User: The target is a GRAM domain-containing protein from Paenibacillus.

Target sequence: MSWIAAQSYYKVERILTGTEMKAVKEPRQMLLYDGHLQTKRRSFPLDEVHDLSFRPMGEEGGILYVHTGHGVYAYTVPEDPAAFIEIFKQHTEAK

Starting binder: MSEREARELKRVKYELLELFRGIPGLRRYLTDSYNYHRALDRELAEYYFDKMMEFIAKVWETGFSEEQKRRLRELIQRFANLLFGSD

Computed backbone of the complex, before any changes:
Amino acid sequence: MSWIAAQSYYKVERILTGTEMKAVKEPRQMLLYDGHLQTKRRSFPLDEVHDLSFRPMGEEGGILYVHTGHGVYAYTVPEDPAAFIEIFKQHTEAK
Amino acid sequence: MSEREARELKRVKYELLELFRGIPGLRRYLTDSYNYHRALDRELAEYYFDKMMEFIAKVWETGFSEEQKRRLRELIQRFANLLFGSD
Repeated sequence: MSWIAAQSYYKVERILTGTEMKAVKEPRQMLLYDGHLQTKRRSFPLDEVHDLSFRPMGEEGGILYVHTGHGVYAYTVPEDPAAFIEIFKQHTEAK
Repeated sequence: MSEREARELKRVKYELLELFRGIPGLRRYLTDSYNYHRALDRELAEYYFDKMMEFIAKVWETGFSEEQKRRLRELIQRFANLLFGSD
């Protein structure tokens, strides 16, 4: 199965040791297919994805939000995902 | 965050508020972190979570029994997993 576009994201895990909280980042990919958006843990049928939005956080990356009828899902991205969002919008508007 | 995850986050918040009874600063930081998360403001949600953790470290030895410390670790870890775990 071929994907149309890919967006890097991180699973950010915060691990408590004593009273100290450490952040561990695990690299992952979000893949746009013809009919669904695929992450490591979730598959979003495109007819359930209302929007993709981005909120800058820090200097370069931020949070990519997947807006669905079942909730809003946050993905930590290393850079502005504008190109991925544009491909998503063009793909879903053609349908 | 799914509806199930949102319900669990709210439940964890209330359990933490109970442990923070008598410590208004912790209750305030926790509430702010939760409310900013619900408003999709991850930067402020993280800021207040970190402030909460700093305050917990300051009062850790005198503010909580050993049983409360154990429960607090479990709840804080669960809260963090839910707050940041959609990725």

Expert: All structures and changes in binding here are computed, not measured.

User: In the binder, M1 makes a backbone hydrogen bond with target V72, and Q77 bonds to the backbone of target R14 and L16. Will M1I with Q77Y let the binder engage the target more strongly?

Expert: No, less strongly, by prediction, so the starting design stays. The variant has no reliable placement. Tyrosine may be unable to replace glutamine's hydrogen bonds, though either edit could be responsible.

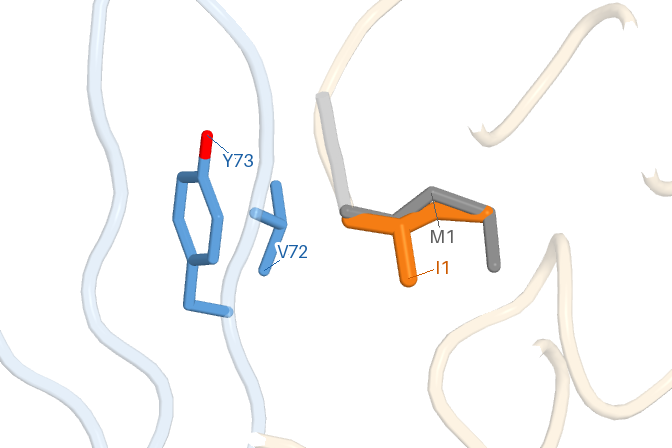
M1I near target V72 and Y73, with the old side chain gray, the new one orange and target residues blue. Here and below, any dashes link polar atoms that lie close in one sampled model; the description keeps to bonds found in a majority of the models.

User: Binder E3 grazes target H70, L44 has no stable contact, and F84 rests against target R14. What verdict would you give E3F, L44R and F84T?

Expert: Favourable; predicted binding goes up, and all three carry forward. F3 brushes target G69 and H70, R44 has no lasting partner, and T84 still meets target R14. Binder A80 and N81 now also contact R14, and binder R42 bonds to target T76. The smaller threonine may let its neighbours approach, but no edit is isolated.

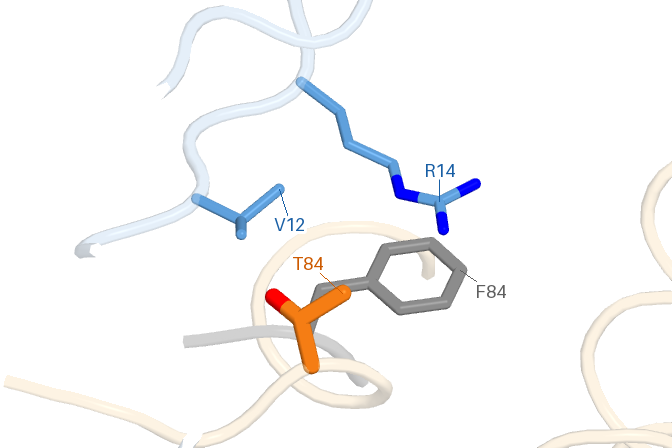
F84T beside target V12 and R14.

User: Binder A80 lies against target R14, while terminal D87 forms a salt bridge with target R28 and hydrogen bonds around Y9, K11 and T39 to R41. True or false: the A80D, D87M variant binds less tightly than the best design so far.

Expert: True, it is predicted to bind less tightly. Its contacts are uncertain, but methionine cannot supply aspartate's polar side-chain interactions, which may contribute.

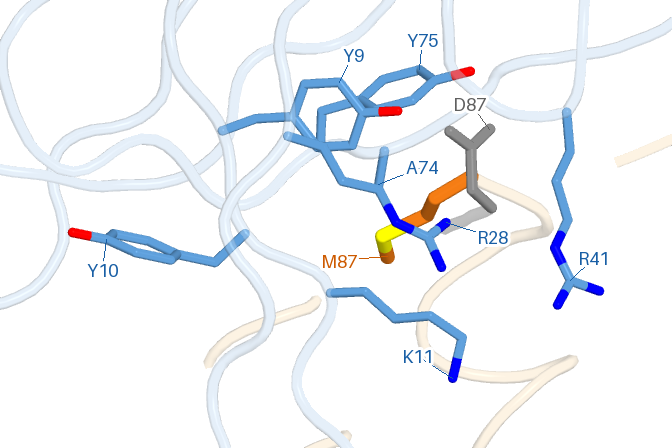
D87M among target Y9, K11, R28 and R41.

User: In a binder loop, L40 lies against target Y65 and V72, its backbone bonding to R55 and Y65, while D41 pairs with target R55. Determine whether binding rises after L40R and D41N.

Expert: No, it is expected to fall. No dependable pose emerges; putting charge on a hydrophobic patch while neutralising a salt bridge is a plausible cause.

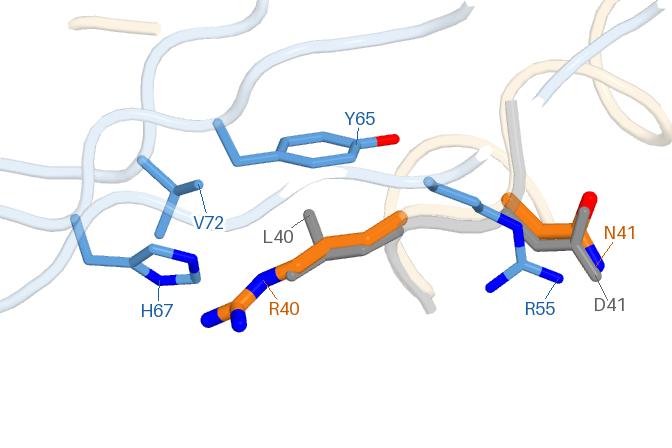
L40R and D41N near target R55, Y65 and V72.

User: The next step combines D41Y, Q77A and A80R, whose original residues meet target R55, the R14 and L16 backbone, and R14, respectively. How would you describe the impact?

Expert: Strongly negative, most likely, with no trustworthy pose predicted. Removing polar partners and placing arginine beside target R14 could both hurt.

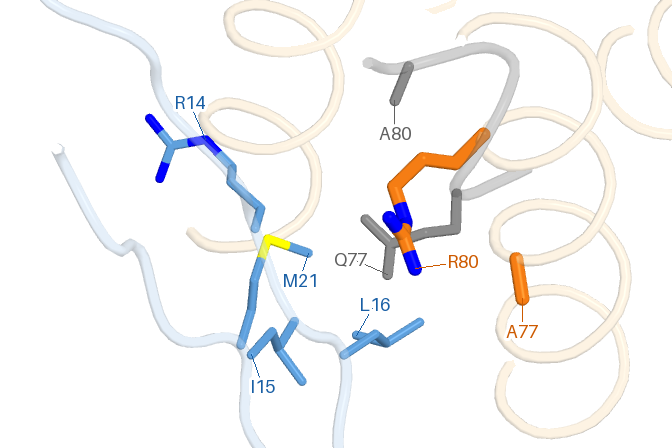
A80R and Q77A near target R14, L16 and M21.

User: Binder R42 touches target M57 and I63 and bonds to T76; binder D87 holds its polar network around target R28. Will R42Q with D87G strengthen engagement?

Expert: Yes, predicted binding is stronger, and both are kept. Q42 retains the packing, and G87 bonds through its backbone to target Y9 and R28. Binder E43 gains a bond to target G58, while N81 loses its bond to target R14. Apparently neither charged side chain is essential, though the contacts leave the gain unexplained.

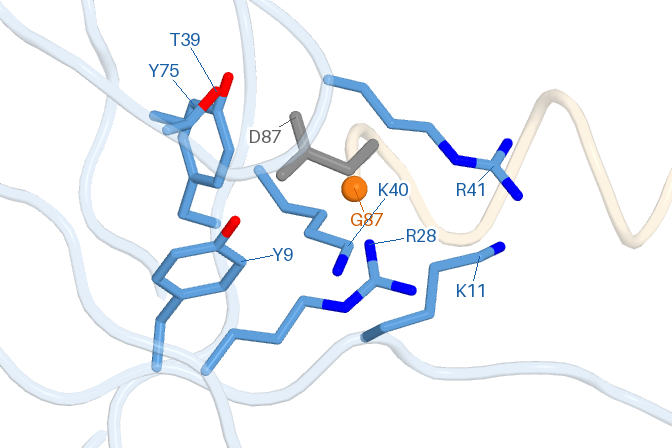
D87G among target Y9, K11, R28 and R41.

User: Binder M1 bonds to target V72, E43 contacts target M57 and G58, and D50 pairs with target R14. What is your verdict on M1H, E43F and D50G?

Expert: Unfavourable; computed binding drops sharply, and the pose is unresolved. Glycine might loosen helix 3 just as E43's hydrogen bond is removed.

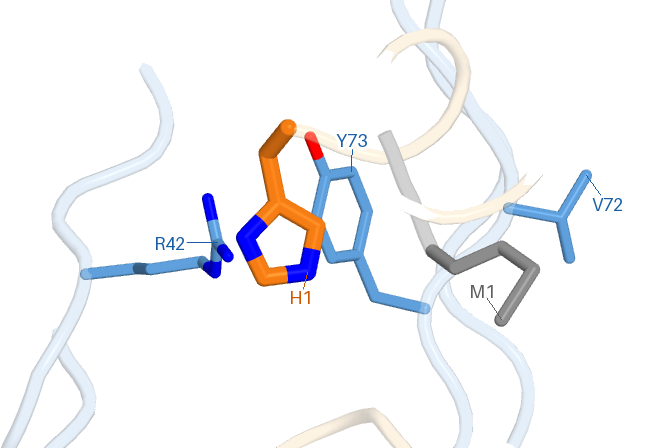
M1H, laid onto the earlier pose, near target R42, V72 and Y73.

User: Binder Y14 in helix 1 and L83 in helix 4 have no stable target contacts. True or false: Y14N with L83M weakens binding.

Expert: True, it is modelled as far weaker, with no clear placement. Interface contacts do not explain this; the binder's own fold may suffer.

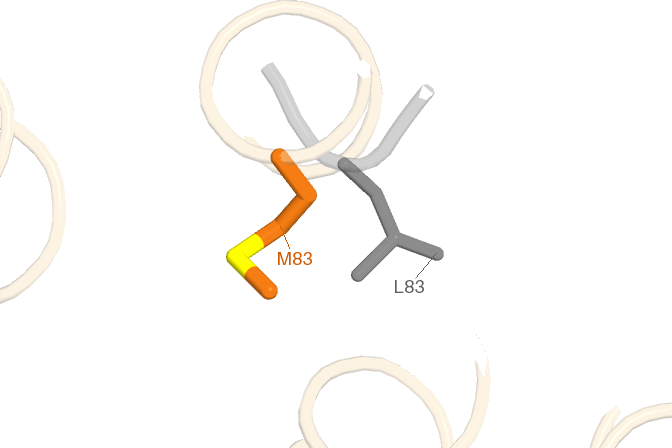
L83M, laid onto the earlier pose, with no target residue close enough to draw.

User: Binder E43 meets target M57 and G58, and W60, also in helix 3, rests on target T19. Determine whether binding rises after E43Q and W60R.

Expert: No, it falls steeply in the prediction. The new contacts are unknown, but losing tryptophan's broad packing surface or glutamate's charge could matter.

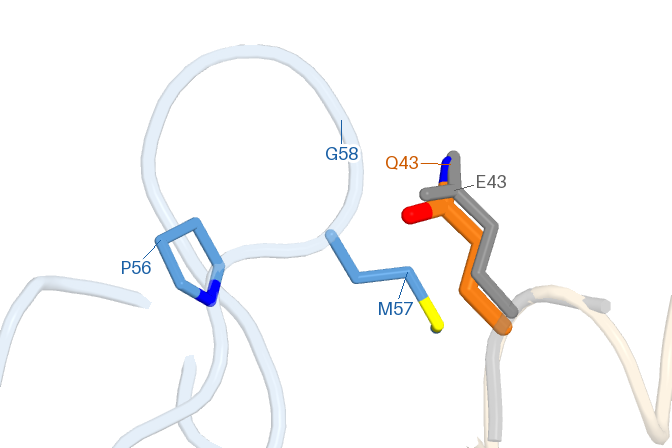
E43Q beside target P56, M57 and G58.

User: Binder H37 and E54 lack steady contacts, E46 pairs with target R14, and G85 grazes target A74. How would you describe the impact of H37K, E46D, E54G and G85P?

Expert: Strongly positive, the prediction suggests, and all four carry forward. P85 settles against target A74 and Y75, D46 keeps the salt bridge, and K37 and G54 remain without partners. Binder F3 gains packing on target G71. Target R14 gains a hydrogen bond from T84 but loses binder F49, D50 and A80. Proline may hold the tail in a useful shape, although its share cannot be separated.

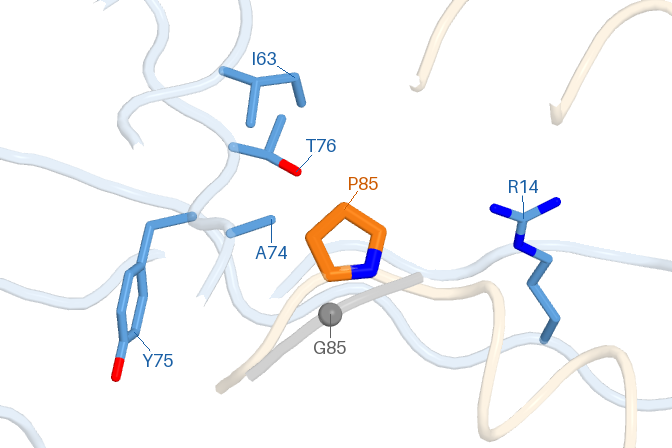
G85P near target A74, Y75 and T76.

User: Binder Q42 touches target M57 and I63, E43 touches M57, A57 grazes target T19, and R73 lies against target L16. Will Q42M, E43I, A57Y and R73V give stronger engagement?

Expert: No, far weaker engagement is predicted, without a reliable pose. Isoleucine and valine branch near the backbone and may suit these helices poorly.

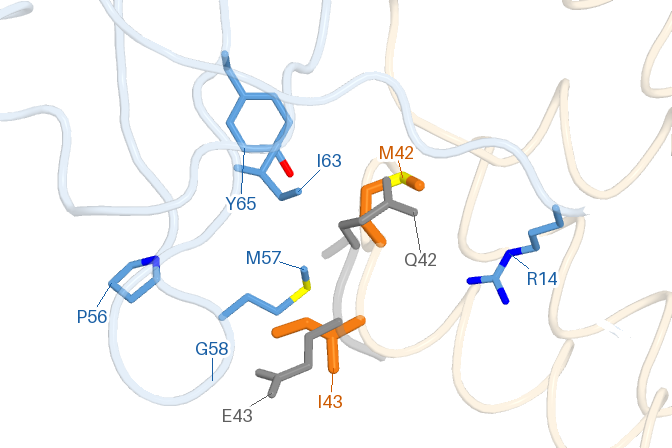
Q42M and E43I near target M57, G58 and I63.

User: Binder F3 lies against target H70 and G71, with a backbone bond to H70. I56 skims target T19, and I76 meets target L16. What verdict would you give F3H, I56S and I76Y?

Expert: Unfavourable; expected binding goes far down. Placement is uncertain, but replacing three hydrophobic side chains with more polar ones could disturb both interface and fold.

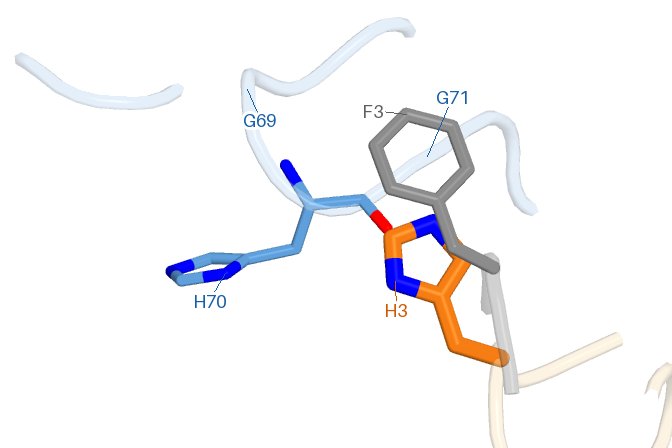
F3H beside target G69, H70 and G71.

User: Binder M1 and F3 make backbone bonds with target V72 and H70, and F49 rests on target M21. True or false: the M1R, F3R, F49M variant binds less tightly than the best design so far.

Expert: True, much less tightly, as modelled. Both arginines merely brush the target, their backbone bonds gone. M49 touches target R14 and M21; R14 regains binder D50 and A80 but loses T84's hydrogen bond. A loosened N-terminus is a likely contributor.

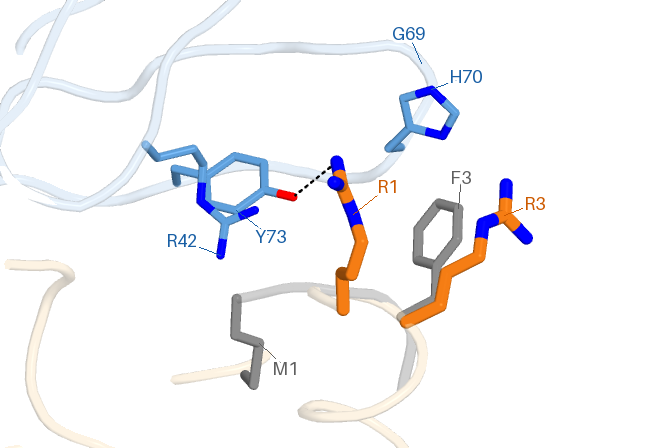
M1R and F3R near target G69, H70 and Y73, with the old binder laid onto the new pose.

User: Binder L40 sits against target Y65 and V72, F49 against target M21, and P85 against target A74 and Y75. Determine whether binding rises after L40F, F49H and P85S.

Expert: No, a large fall is predicted, and no convincing pose appears. Phenylalanine may crowd leucine's site, while histidine and serine offer less hydrophobic surface.

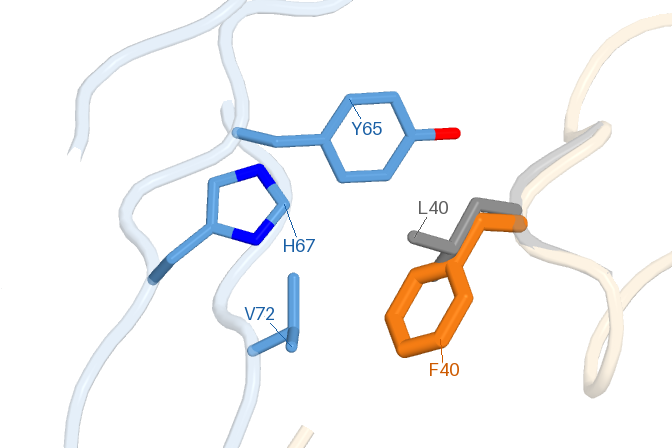
L40F, laid onto the earlier pose, near target Y65, H67 and V72.

User: Binder S2 touches target Y73, Q77 bonds to the backbone of target R14 and L16, and A80 now touches target M21. What impact do S2Y, Q77M and A80L have?

Expert: Very negative, by prediction. Y2 keeps Y73 and adds a bond to target R42, M77 meets L16, and L80 meets R14 and M21. However, Q77's hydrogen bonds vanish, as do binder F3's bond to target H70, R73's contact with L16 and T84's with V12. The added bulk seemingly cannot repay those losses.

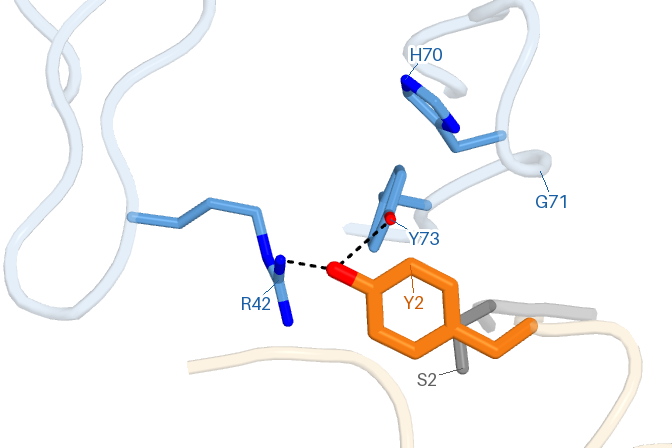
S2Y near target R42, H70 and Y73.

User: Binder S2 and E43 touch target Y73 and M57, respectively, and G87's backbone bonds to target Y9 and R28. Will S2F, E43Y and G87W make the binder engage more strongly?

Expert: No, it is expected to engage far less strongly. With no settled pose, crowding by the three aromatic rings is only a guess.

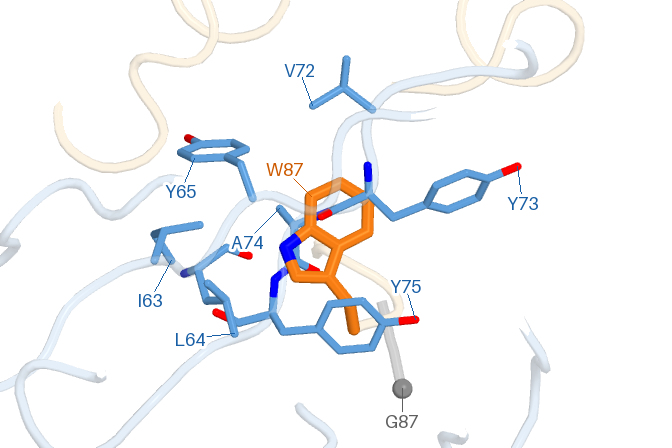
G87W, laid onto the earlier pose, near target I63, Y65, A74 and Y75.

User: Binder D46 pairs with target R14, R73 and I76 lie against target L16, and G87 bonds to target Y9 and R28. What is your verdict on D46I, R73K, I76T and G87S?

Expert: Unfavourable; predicted binding drops greatly. K73 loses L16, and T76 only grazes it. I46 touches R14 without a salt bridge, and T84's hydrogen bond disappears. S87 keeps the backbone bonds and adds target K11, binder D50 pairs with R14 again, and binder M53 and A57 reach target T19. Losses around L16 and R14 probably outweigh these gains.

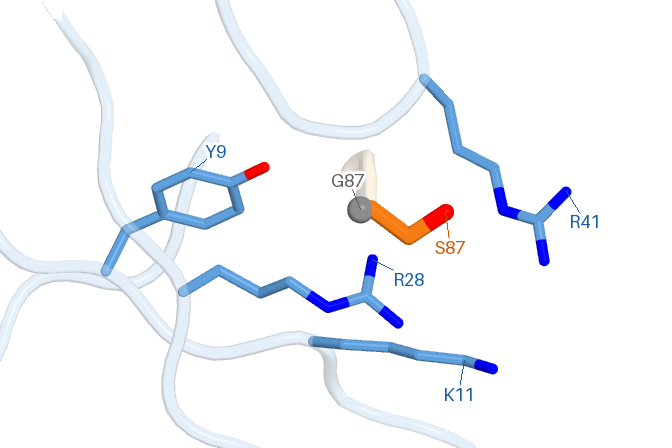
G87S among target Y9, K11, R28 and R41.

User: Which design is best overall, and what does this target want?

Expert: The best carries E3F, H37K, R42Q, L44R, E46D, E54G, F84T, G85P and D87G. It has a confidently modelled interface and is predicted to bind far better than the start.

Final binder: MSFREARELKRVKYELLELFRGIPGLRRYLTDSYNYKRALDQERADYYFDKMMGFIAKVWETGFSEEQKRRLRELIQRFANLLTPSG

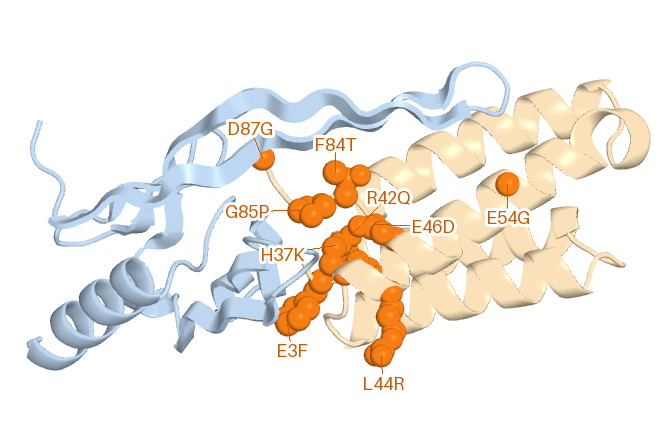
The final complex, with the target pale blue, the binder pale orange and side chains that differ from the start as orange spheres.

Because edits came in groups, preferences at single positions are inferences. The predictions favour backbone hydrogen bonds at both binder ends: M1 and F3 with target V72 and H70, S86 with target A74, and a small G87 with target Y9 and R28. They favour hydrophobic packing from binder L40 on target Y65 and V72, F49 on M21, W60 on T19, I76 on L16, and P85 on A74 and Y75.

They also favour acidic binder residues at 41 and 46 facing target R55 and R14, hydrogen bonding from Q77 and T84 around R14, and Q42 and E43 beside target M57. They argue against arginine at binder positions 1, 3 or 40, enlarging A80, bulky residues at 87, and trading polar anchors for extra hydrophobic contact.